# Mutational analysis of a minibinder against a Rad52/22 family protein

The target was a Rad52/22 family double-strand break repair protein from Cyanophyceae.

Target sequence: MTITEITEKLKQPFPAADHEIRELPGGKQWVYIRWQKIRSRLHQACPDWQVSYSDPNYLDEYCYVRCKLTIAGISREAVGNAKIQQLSSKGNDMSRGTPIERAIADAFKNAAESFGVGAYLDDQEFVIRHLCKEGDMRWHKLKQKM

Starting binder sequence: MKISFREFRRRLRAVKRAFFSPGFSSGDPLSSSELRTLHLLIKQIESEFEDGPEFLPDFDDLF

This is the structural model for those sequences.
């Protein structure tokens, strides 16, 4: 299977049921796909996929890592970053996992998108109107905010 | 004019994918020059975001 054929499989929207809503700071919301679904898609399209990460860099409030994602012998790289500390208005740390783990996840998703995975998610209005499950009250509220 | 969250996300992802160096091996951290350049670009994009820097989401803490 060529990289072109694999990429076409990777680019396909995920099933409606796989889409989740994340509440952003400030009350805004964003539709996303969990990394497990992305990884499962990679494995289904190309079981031999590989990933590697650089050691972290730190500058000011951010941790940075570089990801190299290899699919069918083609490698594409991306950087990911995450705040070392993400505080609420009360000073509590709201972050999940370590900064390195979060930077790694960000780098992975950015690299995967360069192969087309989840690229359609950039058009949130399209996703909400056409892909998300009708009748779910979470989606109803999100549609009204658009 | 301030940018929307969609445009913010799009710009951040674009600059993070643009740091592809033919001579950079997959184990190497960003060079000091690359890191400073990327960091400044990210800070500029953050300053243009309509909700300001205090509303910068972390997309990748999904566990």
């Amino acid at each position: 299977m060529t990289i072109t054929e694999i990429t076409e499989k990777l680019k396909q929207p995920f099933p409606a049921a796989d889409h989740e809503i994340r509440e952003l700071p400030g009350g805004k919301q964003w539709v996303y796909i969990r990394w497990q679904k992305i990884r499962s898609r990679l494995h289904q399209a190309c079981p031999d996929w590989q990933v590697s990460y650089s050691d972290p860099n730190y500058l000011d409030e951010y941790c940075y890592v570089r990801c190299k994602l290899t699919i069918a012998g083609i490698s594409r790289e991306a950087v990911g970053n995450a705040k070392i500390q993400q505080l609420s208005s009360k000073g509590n740390d709201m972050s999940r996992g370590t900064p390195i783990e979060r930077a790694i996840a960000d780098a992975f998703k950015n690299a995967a998108e360069s192969f087309g995975v989840g690229a359609y998610l950039d058009d949130q209005e399209f996703v909400i109107r056409h892909l998300c499950k009708e009748g779910d009250m979470r989606w109803h509220k999100l549609k009204q905010k658009m | 004019m301030k940018i929307s969250f969609r445009e913010f996300r799009r710009r951040l992802r674009a600059v993070k994918r643009a740091f592809f160096s033919p001579g950079f091996s997959s184990g190497d951290p960003l060079s000091s020059s690359e890191l400073r350049t990327l960091h400044l670009l990210i800070k500029q994009i953050e300053s243009e975001f309509e909700d300001g820097p205090e509303f910068l989401p972390d997309f990748d803490d999904l566990f």

All structures and effects on binding described here were predicted by computer, not measured.

## 1. F20K + G27A + L62M

In the starting binder, the first reference, Phe20 lay against target Glu77, Gly27 grazed target Ser54 and Asp55, and Leu62 met target Tyr32. The mutations were predicted to improve binding, and this variant became the reference. Ala27 contacted target Tyr53, Ser54 and Arg66, while Met62 extended to target Arg22 and Trp30. Added surface contact at these positions probably outweighed the looser fit of Lys20.

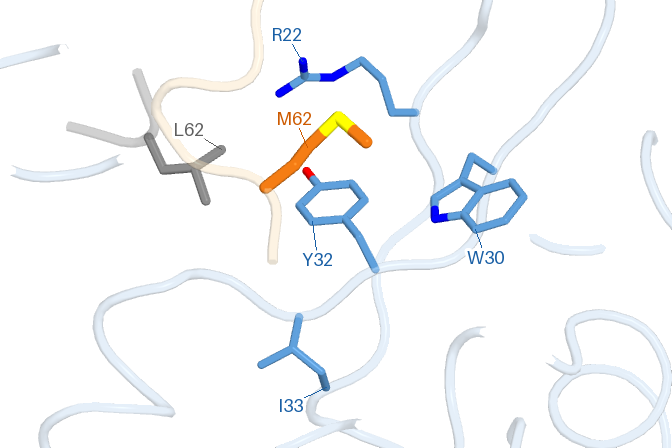
L62M near target Arg22, Trp30 and Tyr32, with the old side chain gray, the new one orange and target residues blue. These views use one predicted model apiece and draw its polar contacts as dashes; some don't hold up in repeat predictions, and the text doesn't count them.

## 2. R13D + F24L + P29M + D60E

Binder Arg13 paired with target Glu113, while Phe24, Pro29 and Asp60 met target Lys68, Ser54 and Arg102, respectively. Binding was predicted to weaken. Asp13 found target Lys109 but sat beside the like-charged Glu113, a possible source of repulsion. Leu24 and Glu60 also lost backbone hydrogen bonds.

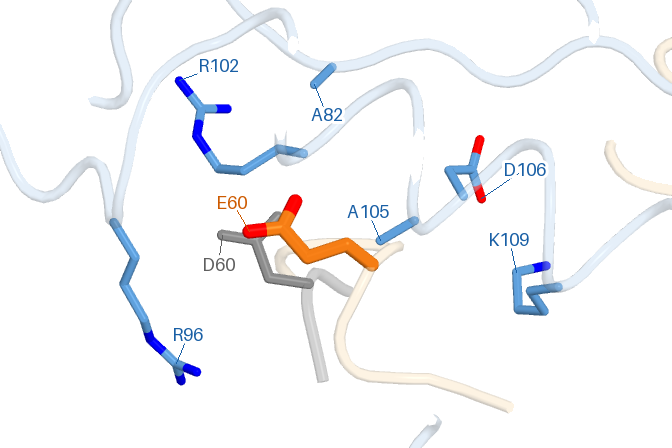
D60E near target Arg96, Arg102 and Lys109.

## 3. R6K + R13M + F55Y + D61Y

Binder Arg6, Arg13 and Asp61 formed salt bridges with target Asp122, Glu113 and Arg22, respectively, and Phe55 rested on target Pro25. Predicted binding was essentially unchanged, so the reference was kept. The bridges disappeared, but Met13 reached target Asn110 and Tyr55 reached target Leu24, which may have compensated.

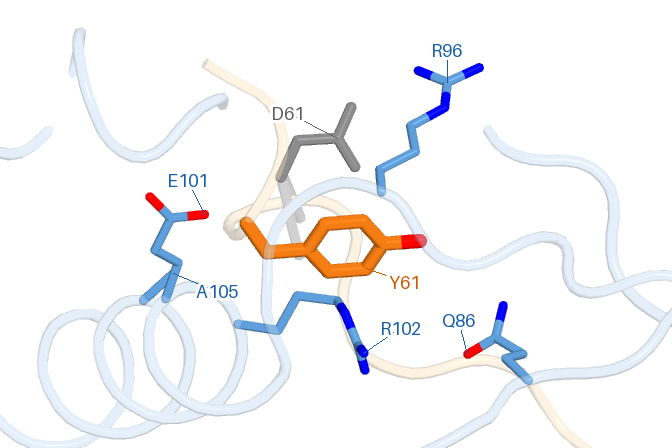
D61Y near target Arg96, Glu101 and Arg102.

## 4. D28E + F49Y

The backbone of binder Asp28 hydrogen-bonded to target Arg66, whereas Phe49 had no lasting partner. This variant was predicted to bind more tightly and became the reference. Neither mutated residue gained a contact. The benefit may have been indirect, since binder Arg9 now paired with target Glu113 and binder Ser21 hydrogen-bonded to target Glu77.

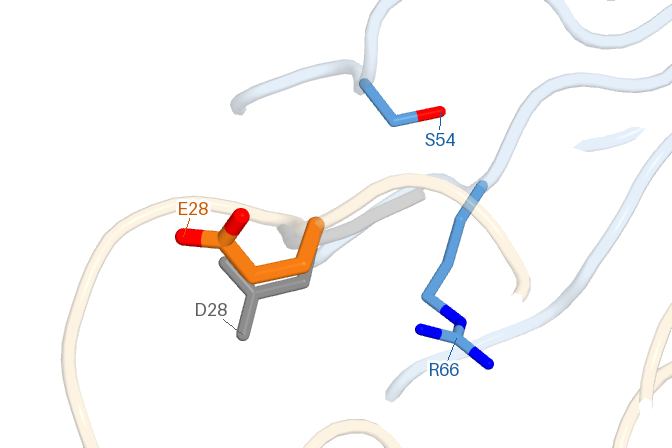
D28E near target Ser54 and Arg66.

## 5. R6K + R13A + E46F + F63H

Binder Arg6 and Arg13 bridged to target Asp122 and Glu113, and Glu46 hydrogen-bonded to target Tyr62. Binder Phe63 occupied a hydrophobic pocket including target Ile33, Ile38, Val117 and Leu121. The changes were predicted to impair binding. His63 left the pocket for target Glu101, plausibly because its polar ring suited those walls poorly. The salt bridges and the Tyr62 bond were lost too.

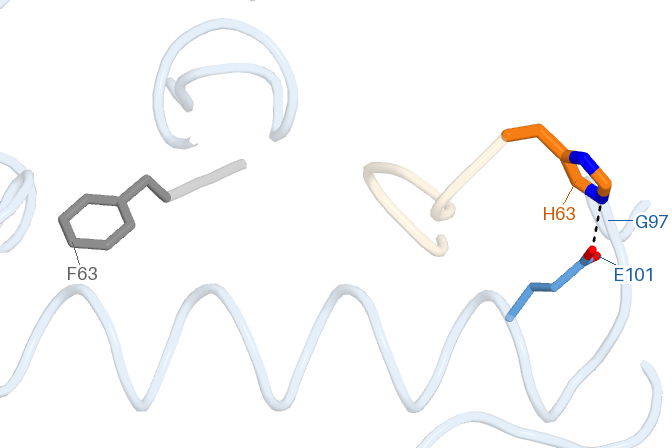
F63H near target Gly97 and Glu101.

## 6. R17F + L35F + Y49H

Binder Arg17 paired with target Glu113, Leu35 nestled against target Asn57, Leu59 and Tyr64, and Tyr49 had no stable contact. Binding was predicted to diminish sharply. Phe17 could not form the salt bridge, and Phe35 lost target Leu59, suggesting that aromatic rings supplied neither the charge nor the shape these sites favored.

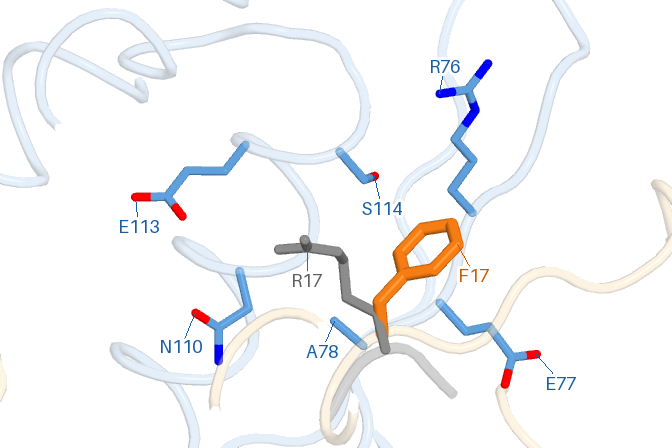
R17F near target Asn110, Glu113 and Ser114.

## 7. K20Y + S21Y + P57F

In the binder's loops, Lys20 skimmed target Arg66 and Glu77, Ser21 hydrogen-bonded to Glu77, and Pro57 brushed target Leu24 and Pro25. The variant was predicted to bind more weakly. Tyr20 and Phe57 made closer contact, but Tyr21 kept only its backbone bond to Glu77. Losing the small, well-placed serine hydroxyl may have contributed.

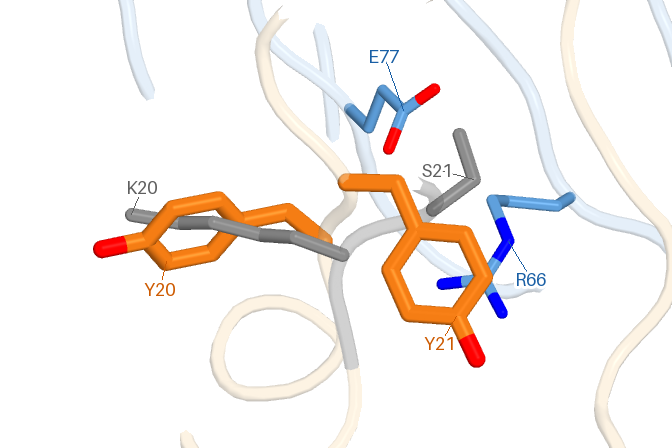
S21Y and K20Y near target Arg66 and Glu77.

## 8. S21N + E46R + F59D + D60I

Binder Ser21 and Glu46 hydrogen-bonded to target Glu77 and Tyr62, Phe59 lay loosely by target Arg22 and Lys109, and Asp60 paired with target Arg96. These mutations were predicted to weaken binding. Asp59 took over the Arg96 bridge, but the side-chain hydrogen bonds at positions 21 and 46 vanished. Those losses may have outweighed any relief of repulsion between binder Glu46 and target Glu61.

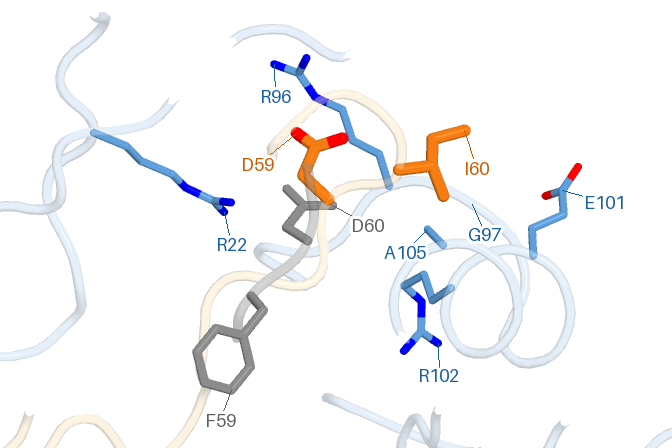
D60I and F59D near target Arg96, Glu101 and Arg102.

## 9. F19L + F24L + E46L

The backbones of binder Phe19 and Phe24 bonded to target Arg66 and Lys68, and Glu46 engaged target Tyr62. The substitutions were predicted to diminish binding. Leu24 retained its bond, but Leu19 and Leu46 did not. Binder Leu30 and Ile42 also parted from target Tyr64, suggesting a looser fit along the target's strands.

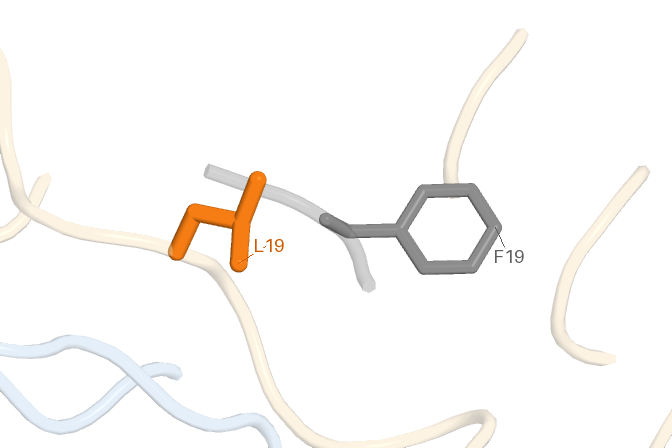
F19L, with no target residue near enough to be drawn.

## 10. R9I + F19T + L35S + M62W

Binder Arg9 bridged to target Glu113, Phe19 bonded to target Arg66, Leu35 covered target Leu59 and Tyr64, and Met62 met target Arg22, Trp30 and Tyr32. Binding was predicted to be severely impaired. Ile9 and Thr19 lost those polar links, Ser35 scarcely reached the target, and Trp62 found no settled contact. Serine was probably too small for its site and tryptophan too bulky.

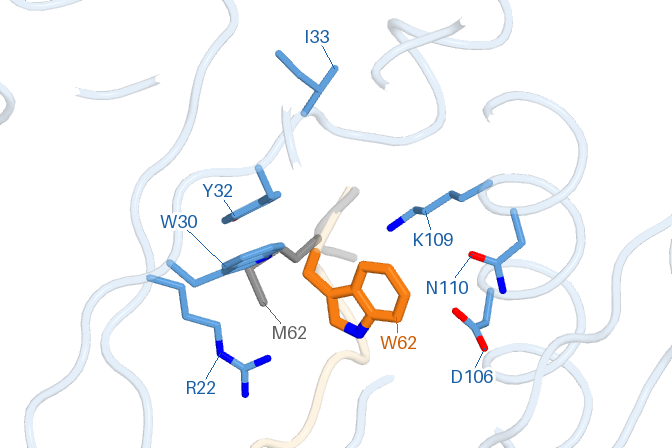
M62W near target Arg22, Trp30 and Tyr32.

## 11. K20L + S21T + K43M + D60E

Binder Lys20 and Ser21 sat by target Arg66 and Glu77, while Lys43 and Asp60 paired with target Glu61 and Arg96. The variant was predicted to bind more weakly. Glu60 formed a replacement bridge to target Arg102, but Thr21 lost its hydrogen bonds and Met43 its ionic partner, either of which could explain the decline.

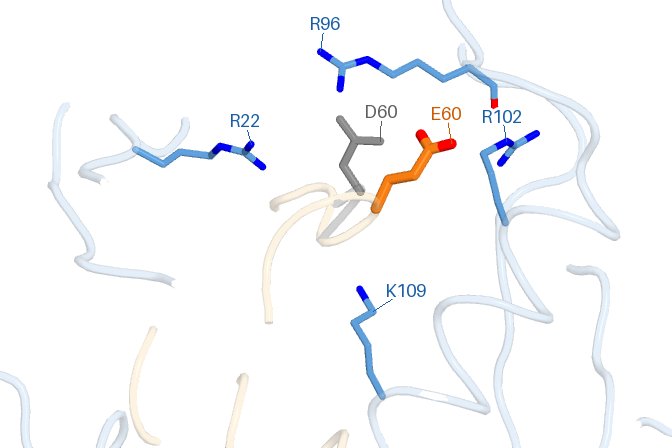
D60E near target Arg96, Arg102 and Lys109.

## 12. K20R + A27M + D60E + F63L

Binder Lys20 lay loosely by target Arg66, Ala27 touched target Tyr53, Ser54 and Arg66, Asp60 paired with target Arg96, and Phe63 filled the hydrophobic pocket. This combination was predicted to boost binding and became the reference. Met27 stretched to target Cys67, Lys68 and Glu77, while Leu63 stayed in the pocket and reached target Phe14. Arg20 made a backbone bond to Arg66, and Glu60 bridged to target Arg102. Better nonpolar fit was a plausible cause, although no mutation was isolated.

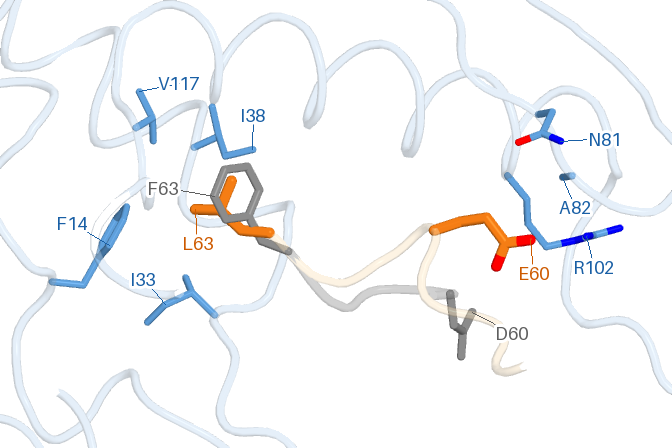
F63L and D60E near target Phe14, Ile33, Ile38 and Arg102.

## 13. R9L + R10P + L56F

Arg9 and Arg10, in the binder's first helix, both paired with target Asp122, and Leu56 grazed target Pro25. The mutations were predicted to weaken binding greatly. Leu9 and Pro10 touched target Trp30 but could not bridge to Asp122, and Phe56 moved to target Gln86. Proline, which lacks a backbone amide hydrogen, may also have disturbed the helix.

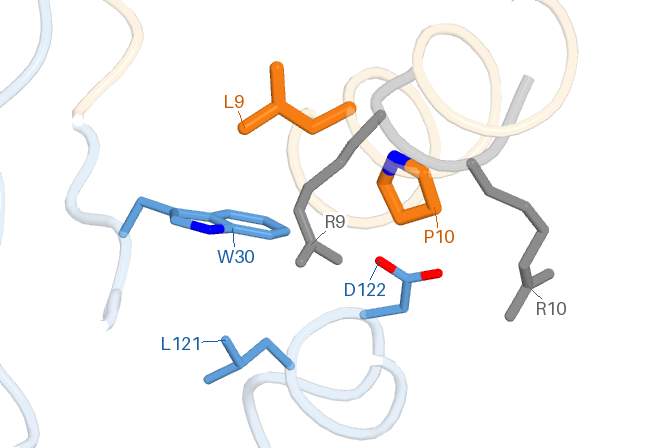
R9L and R10P near target Trp30, Leu121 and Asp122.

## 14. F5M + M27Y + P57Y

Binder Phe5 rested on target Leu24 and Trp30, Met27 spanned the target strands around Tyr53 and Arg66, and Pro57 met target Pro25. The variant was predicted to bind far more weakly. Met5 kept its partners and Tyr27 even added hydrogen bonds, so these contacts did not explain the result. Tyr57 did leave Pro25, and binder Leu30 and Ile42 lost target Tyr64.

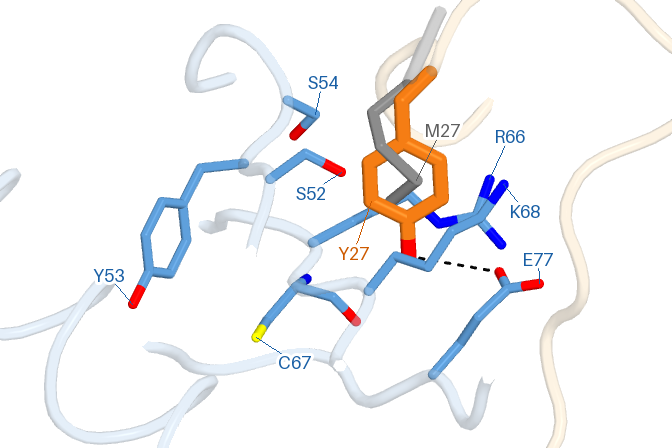
M27Y near target Tyr53, Arg66, Cys67 and Glu77.

## 15. R17I + E28S + I42K + Y49D

Binder Arg17 paired with target Glu113, Glu28 bonded to target Arg66, Ile42 lay on target Tyr64, and Tyr49 had no regular partner. Binding was predicted to be heavily impaired. No reliable binding arrangement emerged, so new contacts could not be assigned. Removing a salt bridge while placing charge at a hydrophobic contact was one possible cause.

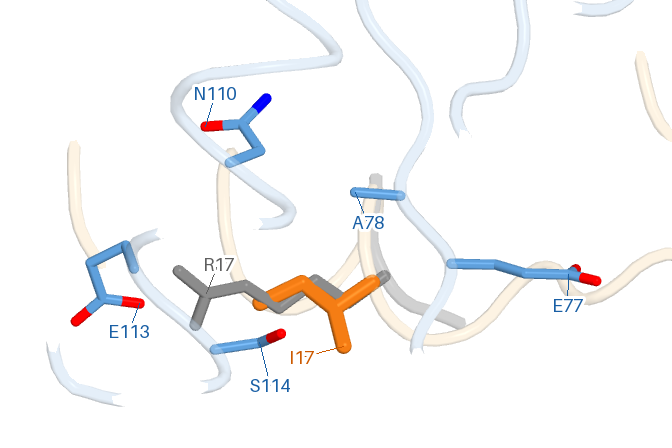
R17I near target Ala78, Glu113 and Ser114.

## 16. R20N + F55I

The backbone of binder Arg20 bonded to target Arg66, and Phe55 covered target Pro25. The pair was predicted to diminish binding markedly. The binder settled differently, with Asn20 on target Ala78, Ile55 away from Pro25, and the bridges from Arg9 and Arg10 to target Asp122 broken. The original loop contacts may have helped to position the whole binder.

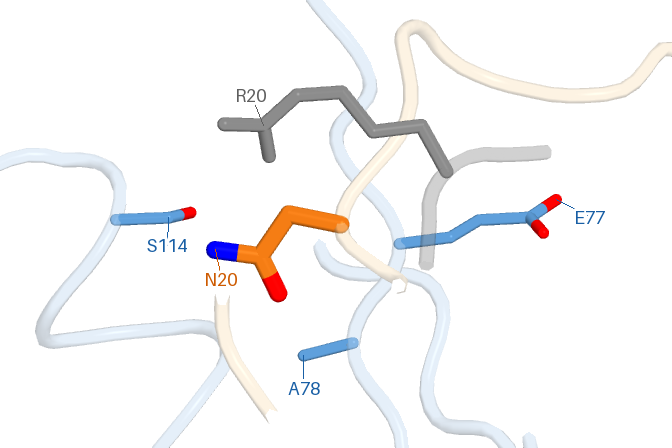
R20N near target Glu77, Ala78 and Ser114.

## 17. M27G + F55E

Binder Met27 lay across the target's strands, and Phe55 sat against target Pro25. Binding was predicted to weaken substantially. Gly27 only brushed target Tyr53 and Ser54, while Glu55 remained on Pro25. Both mutations removed nonpolar surface, which probably accounted for the loss.

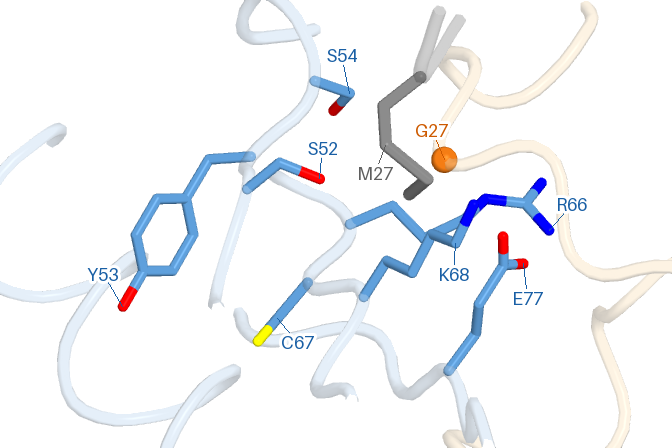
M27G near target Tyr53, Ser54 and Arg66.

## 18. R6N + M27H + E28T + I42Q

Binder Arg6 paired with target Asp122, Met27 and Glu28 engaged the region around target Arg66, and Ile42 contacted target Tyr64. This variant was predicted to bind much more weakly. Thr28 kept its backbone bond, but Asn6 lost the salt bridge and His27 made only glancing contact. Gln42 exchanged Tyr64 for hydrogen bonds to target Tyr62 and Asn81, apparently too little to offset the lost packing.

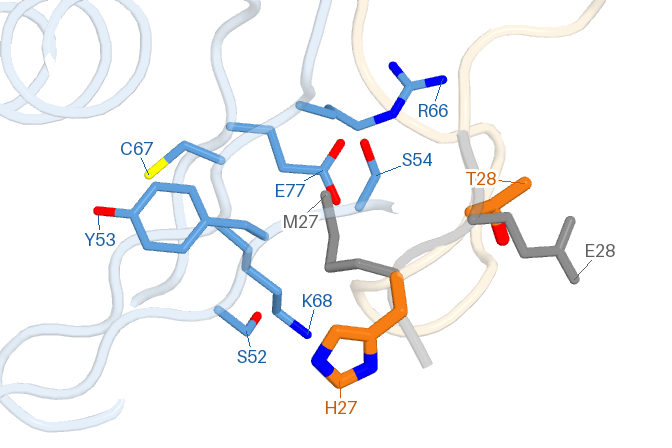
M27H and E28T near target Tyr53, Ser54 and Arg66.

## 19. E46Y + D51E + L56F

Binder Glu46 hydrogen-bonded to target Tyr62, Asp51 paired with target Lys28, and Leu56 skimmed target Pro25. The changes were predicted to impair binding. Tyr46 and Glu51 lost those polar links, for which the new contacts of Phe56 with target Lys83 and Gln86 apparently did not compensate.

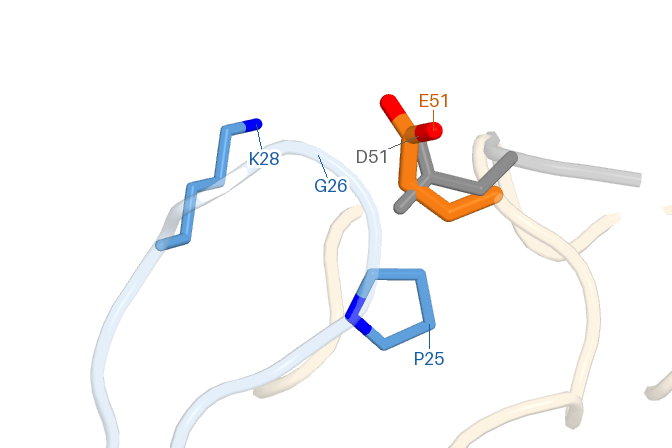
D51E near target Pro25, Gly26 and Lys28.

## The final design and the target's preferences

Variant 12 was the best design, predicted to bind far more tightly than the starting binder. It carried F20R + G27M + D28E + F49Y + D60E + L62M + F63L.

Final binder sequence: MKISFREFRRRLRAVKRAFRSPGFSSMEPLSSSELRTLHLLIKQIESEYEDGPEFLPDFEDML

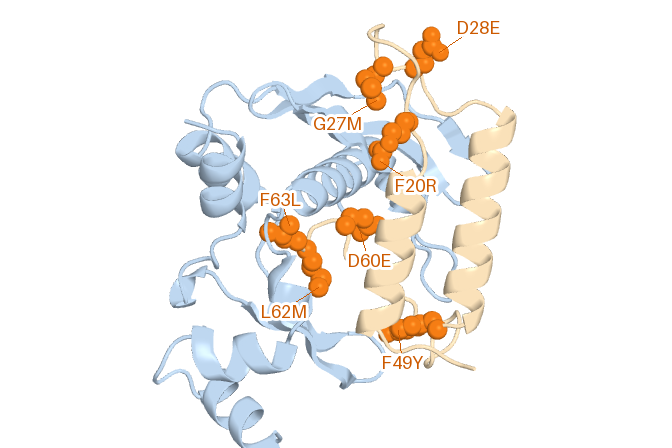
The final complex, with the target pale blue, the binder pale orange and side chains that differ from the start as orange spheres.

Because mutations were always combined, preferences at single positions remained inferences. The predictions favored well-fitting nonpolar binder residues: Met27 across the strands near target Tyr53 and Arg66, Leu35 and Ile42 on target Tyr64, Met62 by target Trp30 and Tyr32, and leucine or phenylalanine at 63 in the Ile33 pocket. An aromatic residue at 55 suited target Pro25.

They also favored arginines on the binder's first helix, particularly at 9 and 17, facing target Glu113 and Asp122. Binder Ser21 and Glu46 supplied hydrogen bonds to target Glu77 and Tyr62, and every variant replacing either was predicted to bind more weakly. Position 60 accommodated aspartate or glutamate beside target Arg96 and Arg102, with no consistent advantage for either.

The predictions argued against an acidic residue at binder position 13, proline at 10, tryptophan at 62, glycine or the tested rings at 27, and polar replacements at 35, 42, 55 and 63.